# Worked Problems on a Two-Helix Minibinder for a DUF6883 Protein

The target is the DUF6883 domain-containing protein from Eubacteriales.

Target sequence: MPSWIQWTHHSEGKTHCDECLKLDGCWFLESKSPTWPHHPFCHCTLDPIDYAVVLMDATTYSEYSKFDPYLFDPDNVYKHGKNRAFESWGYTVTDARWLQAEIEKQALEKYIAGDYTLGKLNEHGQRINIRVTIPRKDGTSEVSFMAGWMVKSNGKLKLNTPYGGK

Starting binder, the first baseline: QSIAETLEELIKIVLKYKNLKHELRKVPEGSPEHKKLSKEYEKVKKEMYRTFRRLQRQQRRARRRRSQ

Predicted starting complex, target first:
Amino acid sequence: MPSWIQWTHHSEGKTHCDECLKLDGCWFLESKSPTWPHHPFCHCTLDPIDYAVVLMDATTYSEYSKFDPYLFDPDNVYKHGKNRAFESWGYTVTDARWLQAEIEKQALEKYIAGDYTLGKLNEHGQRINIRVTIPRKDGTSEVSFMAGWMVKSNGKLKLNTPYGGK
Amino acid sequence: QSIAETLEELIKIVLKYKNLKHELRKVPEGSPEHKKLSKEYEKVKKEMYRTFRRLQRQQRRARRRRSQ
């Protein structure tokens, strides 16, 4: 069985590390977890979790607005060329639901398989990067890119960006 | 049937179940395709929970043997 852990924050009235608080209840493959200890005197534990629970309860979630309109909005200053990539592959805003469903599906499959890389860890939590592979719309080839996800508690991943994980 | 074999079954059916959940979002509600997918989704959901409970029982049995 793959070895998975839950990051568990323990505090008895002491002040906190914001990053450790955000890690509380988050699930990782043991070999691909944030480094413990996160800081000196870290009281967090890495508790074994049954892989069957990870399989049953893990989910991916994304806000639809990240696809329609934000992914395809040329005026969105936060895209930094993301619309050009998807458009060059033949996708438009009319594909937003398909893209959302496909990106969530692949992320879920790869997360529970441990097929992810750790990204940035900050006061908002631990990010992970997951490779997505989809066809060009004209059917000539496949394209691959990294999507960025925030690890939430209880096996939930929330999409940060469909393209350009960090 | 071994724990490893049951776990492999659970992995396959969980992925099938979650894939059907995603596919349902791609088709219009009320369409014939949505109705067909919904029936398969419910069938696979039931099979998934049965397999999960079987695995739990196998794991509990194995833990008791190790503690004896």
């Amino acid at each position: 069985m793959p070895s998975w852990i839950q990051w568990t924050h323990h505090s008895e009235g002491k002040t906190h590390c914001d990053e450790c608080l955000k890690l509380d209840g988050c699930w990782f493959l043991e070999s691909k977890s944030p480094t413990w200890p996160h800081h000196p005197f870290c009281h967090c534990t890495l508790d074994p979790i049954d892989y069957a629970v990870v399989l049953m309860d893990a989910t991916t979630y994304s806000e639809y607005s990240k696809f329609d309109p934000y992914l395809f909005d040329p005026d969105n200053v936060y895209k930094h060329g993301k619309n050009r990539a998807f458009e060059s592959w033949g996708y438009t805003v009319t594909d937003a639901r398909w893209l959302q469903a496909e990106i969530e599906k692949q992320a879920l499959e790869k997360y529970i398989a441990g097929d992810y890389t750790l990204g940035k860890l900050n006061e908002h939590g631990q990010r992970i990067n997951i490779r997505v592979t989809i066809p060009r719309k004209d059917g000539t080839s496949e394209v691959s890119f990294m999507a960025g996800w925030m690890v939430k508690s209880n096996g939930k991943l929330k999409l940060n960006t469909p393209y350009g994980g960090k | 049937q071994s724990i490893a074999e049951t776990l492999e079954e659970l992995i396959k059916i969980v992925l099938k179940y979650k894939n059907l959940k995603h596919e349902l979002r791609k088709v219009p509600e009320g369409s014939p395709e949505h109705k067909k997918l919904s029936k398969e989704y419910e069938k696979v959901k039931k099979e998934m929970y049965r397999t999960f409970r079987r695995l739990q029982r196998q794991q509990r049995r194995a833990r008791r043997r190790r503690s004896q």

The structures here are computed, and so is every judgement of binding; nothing was measured.

## Helix 1 beside target Trp98 and Glu104

Problem: Arg25 and Lys26 are neighbours on the binder's helix 1. A candidate carries two mutations, Arg25Ala and Lys26Asp. How does it compare with the baseline?

Solution: It is a poorer predicted binder, and the baseline stays. In the baseline, Arg25 forms a salt bridge with target Glu104, while Lys26 pairs with target Glu102 and rests against target Trp98 and Ala101. Neither Ala25 nor Asp26 keeps a steady contact. The likely reason is charge: this stretch of the target is acidic, alanine has no charge to offer it, and aspartate brings the wrong one. The two mutations come together, so their shares can't be separated.

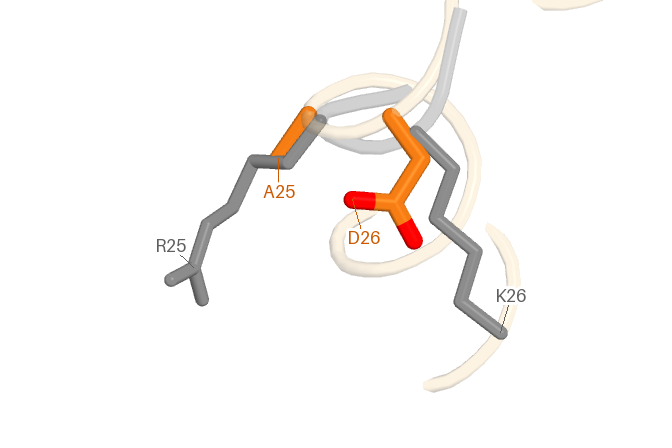
Close-up of Arg25Ala and Lys26Asp, with the old binder laid onto the new pose, old side chains gray and new ones orange; no target residue, which would be blue, is close enough to be drawn. Throughout, dashed lines are the polar contacts of just the one model drawn; the description keeps to bonds found in a majority of the models.

## The end near target Met1, Asp50 and Tyr51

Problem: Gln59 sits on the binder's helix 2 and hydrogen-bonds to target Asp50. What does Gln59Trp do?

Solution: Predicted affinity falls sharply, so the baseline is unchanged. The hydrogen bond to Asp50 disappears, and the new tryptophan lies against target Met1 instead. Tryptophan is much bulkier than glutamine and mostly nonpolar, so a probable explanation is that contact with one methionine doesn't repay the lost polar partner and the extra bulk.

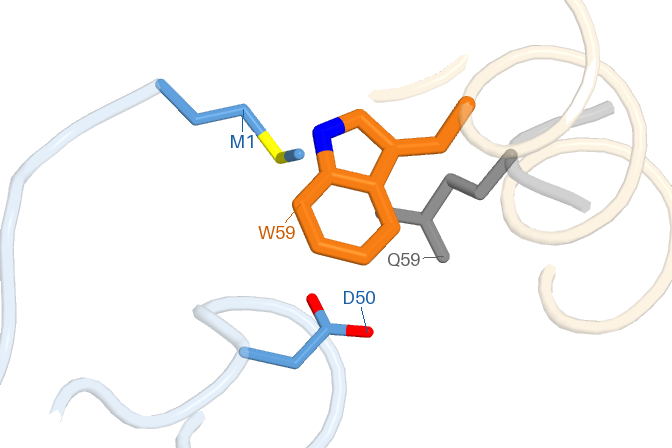
Close-up of Gln59Trp with target Met1 and Asp50.

Problem: Leu7, near the start of helix 1, touches target Met1 and Tyr51. What follows from Leu7Ala?

Solution: The candidate is expected to reduce affinity by a wide margin, and the baseline is kept. Ala7 still reaches Met1 but no longer touches Tyr51. Both side chains are nonpolar, so the difference is mainly size: alanine is probably too small to cover the greasy surface that leucine covers.

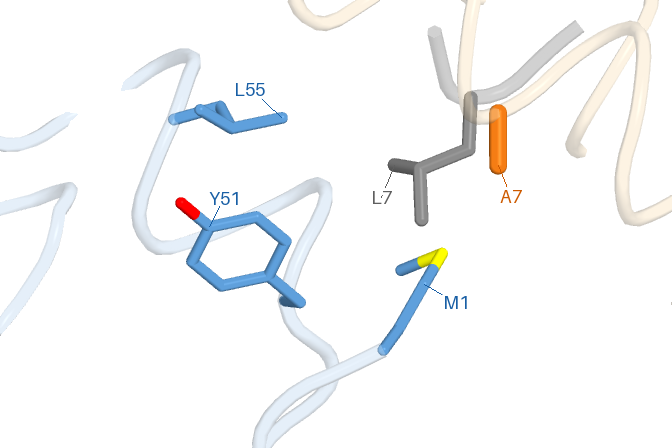
Close-up of Leu7Ala with target Met1, Tyr51 and Leu55.

Problem: Ile11 lies one helical turn after Leu7 and packs against target Tyr51 and Leu55. A candidate combines Ile11Leu with Gln59Met. Is it a better or a poorer predicted binder?

Solution: Poorer, and the baseline holds. Leu11 keeps Leu55, gives up Tyr51 and picks up target Ile112. Met59 packs on target Met1 and Asp50, but the hydrogen bond to Asp50 is gone. Further along helix 1, Lys18 loses its hydrogen bond to the backbone of target Leu55, and Asn19 and His22 lose contacts with target Lys105. Trading a polar side chain for a nonpolar one beside an aspartate may contribute, but the pair doesn't show which mutation matters more.

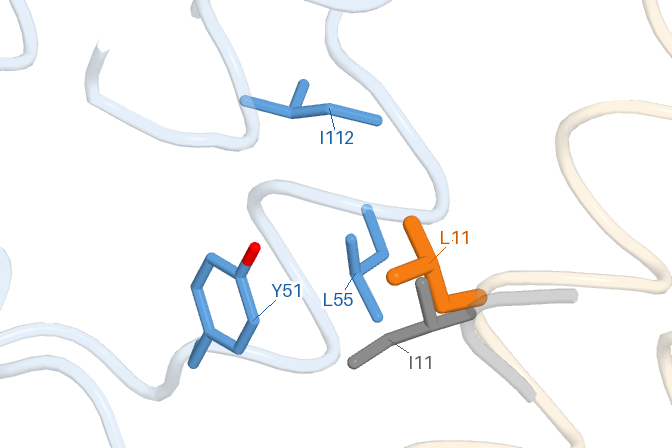
Close-up of Ile11Leu with target Tyr51, Leu55 and Ile112.

Problem: Next come Leu7Pro and Asn19Gln together, both on helix 1. Asn19 hydrogen-bonds to target Lys105 in the baseline. What is the effect?

Solution: Predicted affinity is much lower, and the baseline remains in place. The binder shifts on the target. Neither Pro7 nor Gln19 makes a steady contact, Leu10 no longer touches target Ala52, and Ile11 loses both Tyr51 and Leu55. Binder Thr6 moves onto target Pro2 and Tyr51, and Phe52 reaches Met1, without rescuing the result. Proline fits poorly inside a helix, which may help explain the shift, though Asn19Gln can't be cleared of blame.

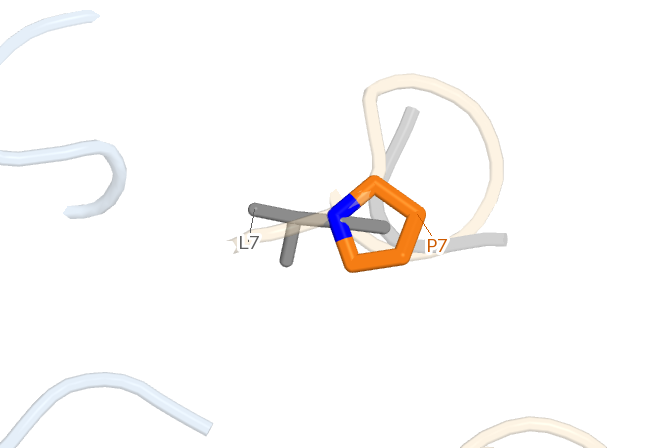
Close-up of Leu7Pro, with the old binder laid onto the new pose; no target residue is close enough to be drawn.

Problem: The binder has its own Leu55, on helix 2, distinct from target Leu55. It only grazes target Ala52. What does Leu55Ile change?

Solution: Almost nothing: predicted affinity is about level, and the baseline is not replaced. Ile55 makes the same marginal contact with Ala52. Leucine and isoleucine have the same size and are both nonpolar, so a near-neutral result is unsurprising at a position that contributes so little contact.

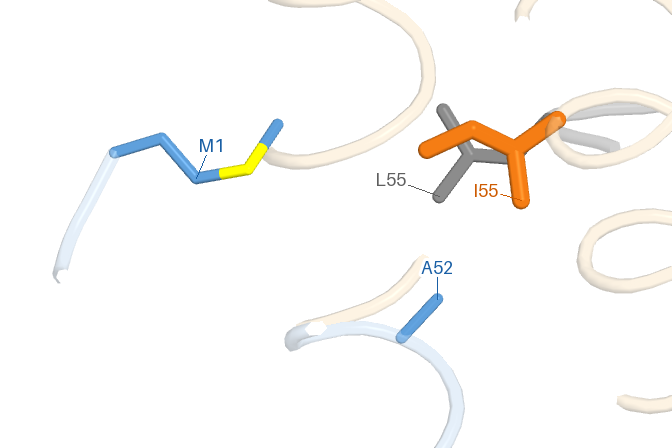
Close-up of binder Leu55Ile with target Met1 and Ala52.

Problem: The same Leu55Ile is now joined by Leu7Phe. Does an aromatic ring at position 7 alter the outcome?

Solution: The candidate is predicted to bind about as well as the baseline, which stays. Phe7 keeps target Met1 and Tyr51 and adds Ala52, while Ile55 again only brushes Ala52. A large nonpolar side chain seems to be accepted at position 7, but the additional contact brings no visible gain. It probably duplicates cover that leucine already supplies.

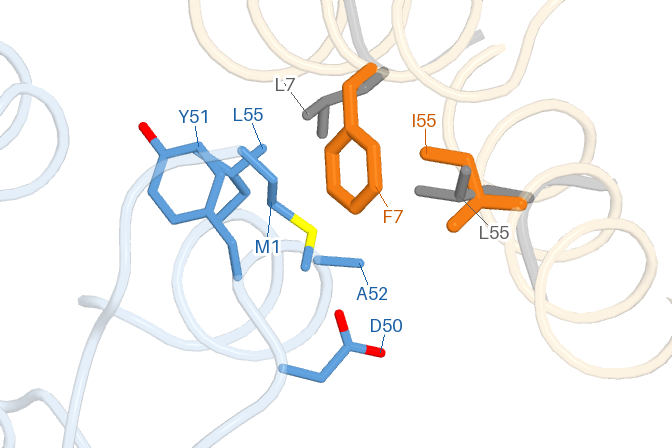
Close-up of Leu7Phe and binder Leu55Ile with target Met1, Asp50, Tyr51, Ala52 and Leu55.

## The patch around target Ala101 and Glu102

Problem: Arg25 returns, still bridged to target Glu104. A candidate pairs Arg25Leu with Ser67Ala, the latter near the end of helix 2 and away from the target. How does it fare?

Solution: It is a better predicted binder and becomes the new baseline. Leu25 gives up the salt bridge and packs on target Ala101. Residue 67 has no steady target contact before or after. Several neighbouring contacts are lost too: Leu7 with Tyr51, His22 with Ala101, and Asn19's hydrogen bond to Lys105. A nonpolar side chain suits a nonpolar alanine, which may outweigh the lost charge pair. Still, the contacts explain this gain only in part, and Ser67Ala can't be excluded as a contributor.

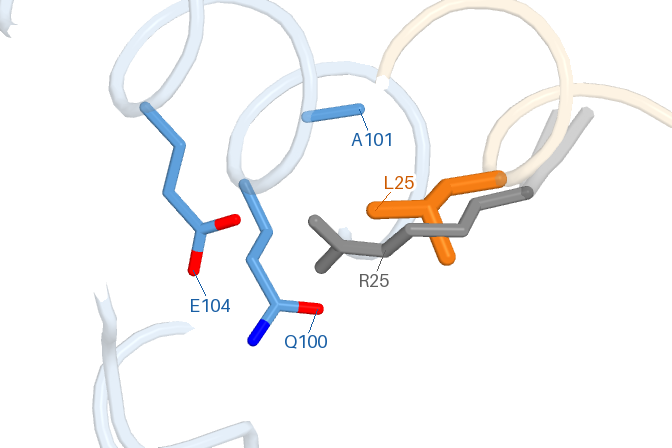
Close-up of Arg25Leu with target Gln100, Ala101 and Glu104.

Problem: In the new baseline, His22 packs on target Glu104 and Lys105. Lys26 packs on Trp98, Ala101 and Glu102, and is also salt-bridged to Glu102. What do His22Asn and Lys26Tyr do together?

Solution: The pair is expected to reduce affinity, so the Arg25Leu, Ser67Ala design remains the baseline. Asn22 makes only marginal contact with Ala101 and Glu104. Tyr26 turns to target Arg97 and hydrogen-bonds to Gln100, leaving Glu102 without its partner. Leu7 regains Tyr51, but Leu10 loses Ala52. Tyrosine has no positive charge to offer Glu102, a plausible part of the cause, although the smaller Asn22 may matter as well.

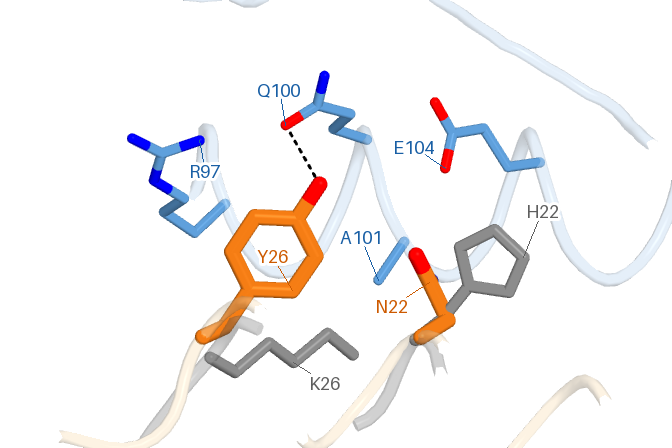
Close-up of Lys26Tyr and His22Asn, with the old binder laid onto the new pose and target Arg97, Gln100, Ala101 and Glu104 drawn.

Problem: Lys26Arg is tested alone and keeps the positive charge. Is that enough?

Solution: No; predicted affinity is lower, and the baseline stands. Arg26 packs on target Arg97 and no longer holds Trp98, Ala101 or Glu102. Nearby, His22 loses Lys105, and binder Glu23 loses its salt bridge with Lys105. Arginine is larger than lysine and here ends up beside another positive residue, so the charge is probably being spent in the wrong place.

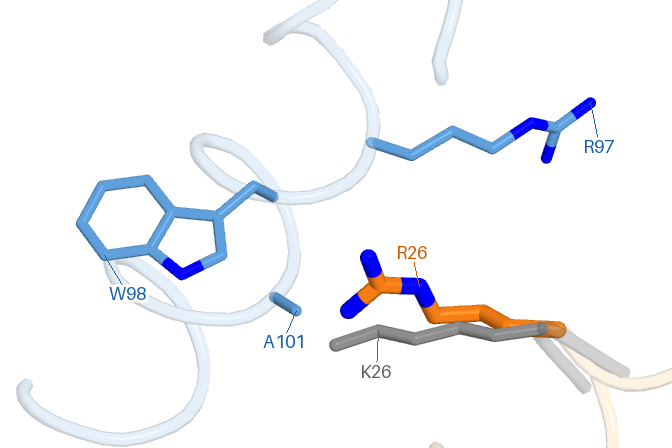
Close-up of Lys26Arg, with the old binder laid onto the new pose and target Arg97, Trp98 and Ala101 drawn.

## Central helix 1, from target Leu55 to Lys105

Problem: Asn19 packs on target Lys105 in the current baseline. What does the nonpolar Asn19Ile bring?

Solution: Predicted affinity barely moves, and the baseline is retained. Ile19 keeps Lys105 and adds target Glu109. Lys18 gains contact with Ile112 but drops one hydrogen bond, to the backbone of target Met56. The larger side chain gathers more contact, but its new neighbours are charged, so a nonpolar group may gain little from them.

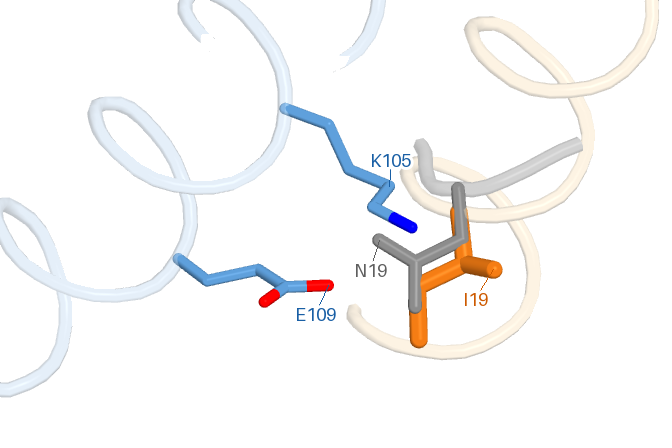
Close-up of Asn19Ile with target Lys105 and Glu109.

Problem: Leu10 packs on target Ala52 and Leu55. Lys18 lies against target Leu108 and hydrogen-bonds to the backbone of target Leu55, Met56 and Ala58. What happens with Leu10Tyr and Lys18Glu?

Solution: This is a far poorer predicted binder, and the baseline is unaffected. The model gives no trustworthy placement for the candidate on the target, so its new contacts can't be described. What is at stake is clear from the baseline: a nonpolar contact and a set of hydrogen bonds. Lys18Glu reverses a charge and Leu10Tyr adds size and a polar group. Either could be disruptive, and the pair doesn't say which.

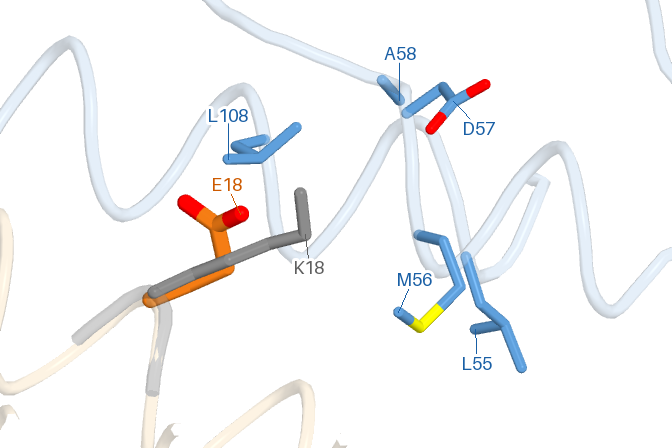
Close-up of Lys18Glu, with the variant laid onto the earlier design's pose and target Leu55, Met56, Asp57, Ala58 and Leu108 drawn.

Problem: Position 26 is tried once more, with Lys26Phe alone. Can an aromatic ring take over from lysine beside Trp98?

Solution: The candidate has lower predicted affinity than the baseline, which is kept. Phe26 does pack on target Trp98 and Ala101, and on Arg97 too, but the salt bridge with Glu102 is gone. Glu23 also loses its bridge to Lys105. Since much of the packing survives, the missing positive charge is the likeliest reason.

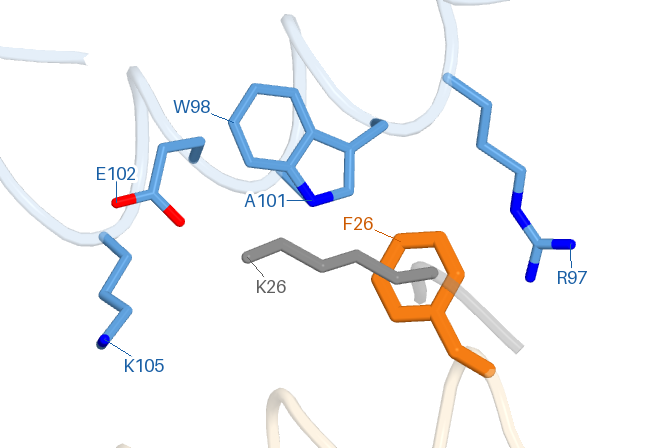
Close-up of Lys26Phe with target Arg97, Trp98, Ala101, Glu102 and Lys105.

Problem: Leu15 packs on target Glu109 and Ile112, and Leu25 on target Ala101. Both become polar in Leu15Asn, Leu25Lys. What is the consequence?

Solution: A large predicted loss of affinity; the baseline survives. Asn15 and Lys25 have no steady contact with the target. Ile11 also loses Tyr51, Lys18 loses its hydrogen bond to the Met56 backbone, and Asn19 loses Lys105. Polar side chains are poor replacements for leucines that pack on nonpolar atoms, which fits the result, but the damage can't be divided between the two positions.

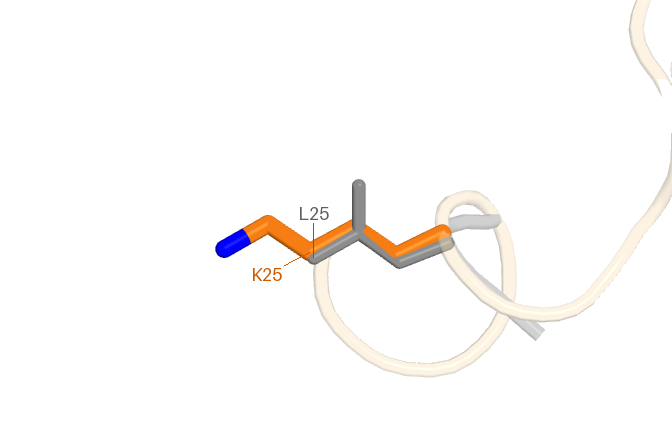
Close-up of Leu25Lys, with the old binder laid onto the new pose; no target residue is close enough to be drawn.

Problem: Position 19 again, now with the small, polar Asn19Ser. Does trimming this side chain help or hurt?

Solution: It helps: predicted affinity rises, and the baseline now carries Asn19Ser as well as Arg25Leu and Ser67Ala. The contacts don't account for the gain. Asn19 packs on target Lys105, whereas Ser19 merely grazes Lys105 and Glu109. One possibility is that a smaller side chain is easier to accommodate here, but that remains a guess.

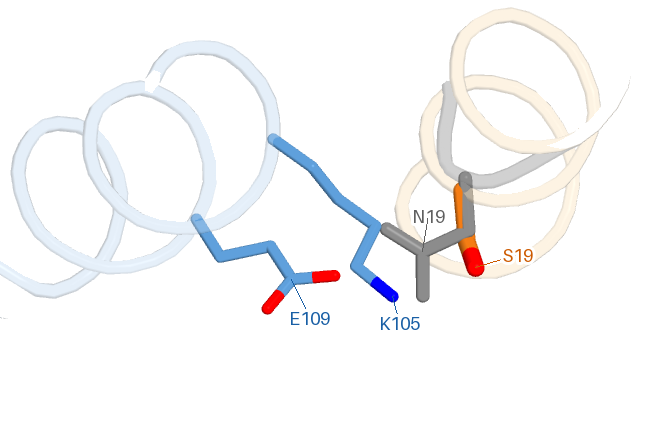
Close-up of Asn19Ser with target Lys105 and Glu109.

Problem: His22 packs on target Glu104 and Lys105. What does His22Phe do on its own?

Solution: Predicted affinity is essentially unchanged, and the baseline stays. Phe22 keeps both residues and adds Ala101 and Leu108. The extra nonpolar contact may be balanced by placing a nonpolar ring beside charged Glu104 and Lys105.

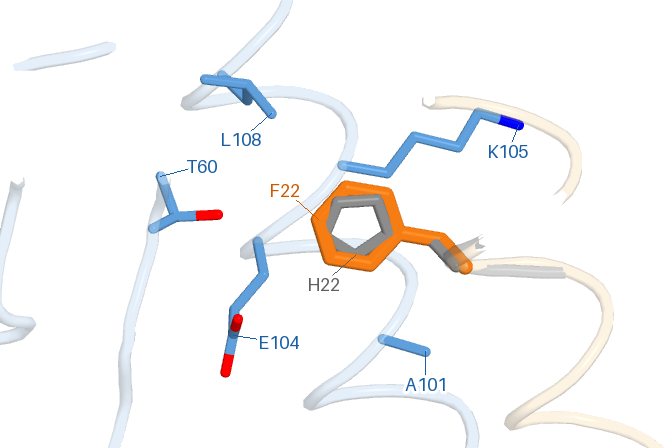
Close-up of His22Phe with target Thr60, Ala101, Glu104, Lys105 and Leu108.

## Helix 1 at target Met1, and the outer positions

Problem: In the present baseline, Leu7 packs on target Met1 only. Does the longer, flexible Leu7Met improve matters?

Solution: It makes no clear difference to predicted affinity, so leucine remains in the baseline. Met7 touches Met1, Tyr51 and Ala52. As both side chains are nonpolar and of useful size, they probably do much the same job.

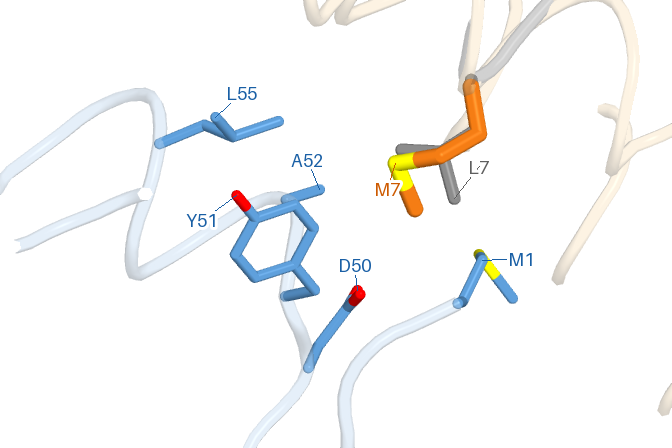
Close-up of Leu7Met with target Met1, Asp50, Tyr51, Ala52 and Leu55.

Problem: Gln56, on helix 2, has no steady target contact. Gln56Lys puts a positive charge near target Asp50. What is gained?

Solution: A salt bridge with Asp50, but no appreciable change in predicted affinity; the baseline is not replaced. Charged groups give up contact with water when they pair, and that cost may cancel the benefit.

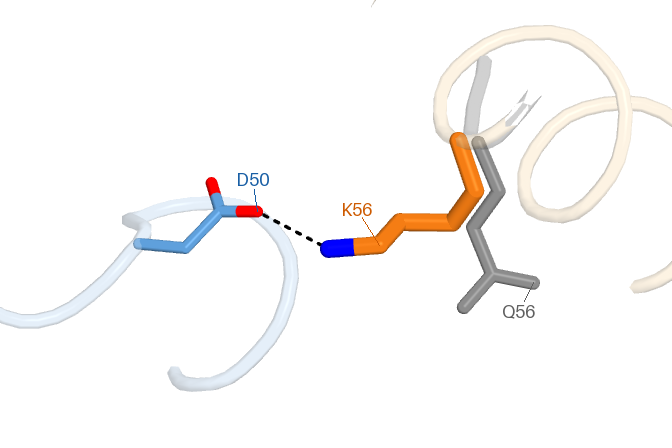
Close-up of Gln56Lys with target Asp50.

Problem: Glu8, on helix 1, points at nothing steady on the target. What does Glu8Asn do?

Solution: The candidate is predicted to match the baseline, which stands. Asn8 makes no steady contact either. Removing a negative charge here has little visible effect, as might be expected away from the interface.

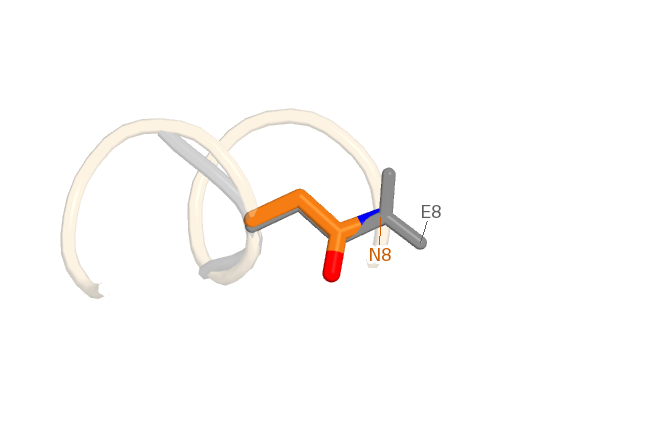
Close-up of Glu8Asn; no target residue is close enough to be drawn.

## The whole interface

The best design carries Asn19Ser, Arg25Leu and Ser67Ala, and is a far better predicted binder than the starting one.

Final binder: QSIAETLEELIKIVLKYKSLKHELLKVPEGSPEHKKLSKEYEKVKKEMYRTFRRLQRQQRRARRRRAQ

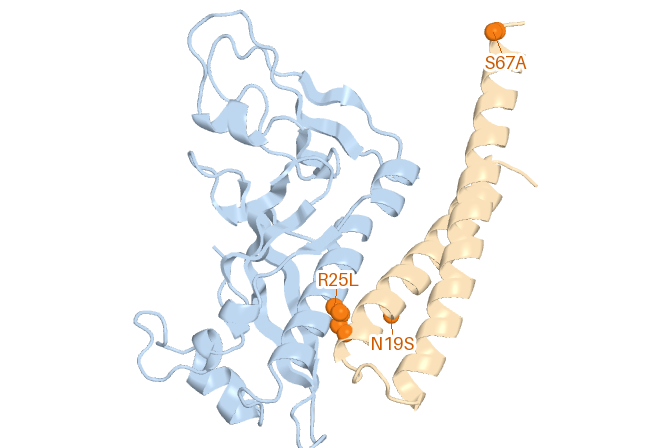
The whole final complex, target pale blue and binder pale orange, with the side chains that differ from the start as orange spheres.

## What this target wants from a binder

The predictions favor a nonpolar stripe along helix 1. Position 7 needs a sizeable nonpolar side chain: leucine, methionine and phenylalanine score alike (phenylalanine alongside Leu55Ile), while alanine is much poorer. Proline there is also best avoided, though it was tried only with Asn19Gln. Leu10, Ile11, Val14 and Leu15 extend the stripe over target Ala52, Leu55 and Glu109, and helix 2 adds Met48, Tyr49 and Phe52 around target Met56. Polar replacements at 10 and 15 appear only in losing pairs, so caution there is reasonable rather than proven.

Position 26 gives the firmest lesson: keep lysine. It joins a positive charge for target Glu102 to packing on Trp98 and Ala101. Arginine keeps the charge but loses the placement; phenylalanine keeps the packing but loses the charge. Both are predicted to be poorer. Lys18, which hydrogen-bonds to the target backbone, also looks worth keeping, although its only replacement came with another mutation.

At position 25 the predictions lean toward leucine against target Ala101, with Ser67Ala sharing the credit. At 19, small serine is favored over asparagine, and isoleucine gives no gain. Position 22 accepts histidine or phenylalanine. At 59, avoid tryptophan; methionine is doubtful too, having been tried only with Ile11Leu.

Finally, more contact is not the same as better predicted binding. Asn19Ile, His22Phe and Gln56Lys all add contacts without a gain, while Asn19Ser loosens one and improves.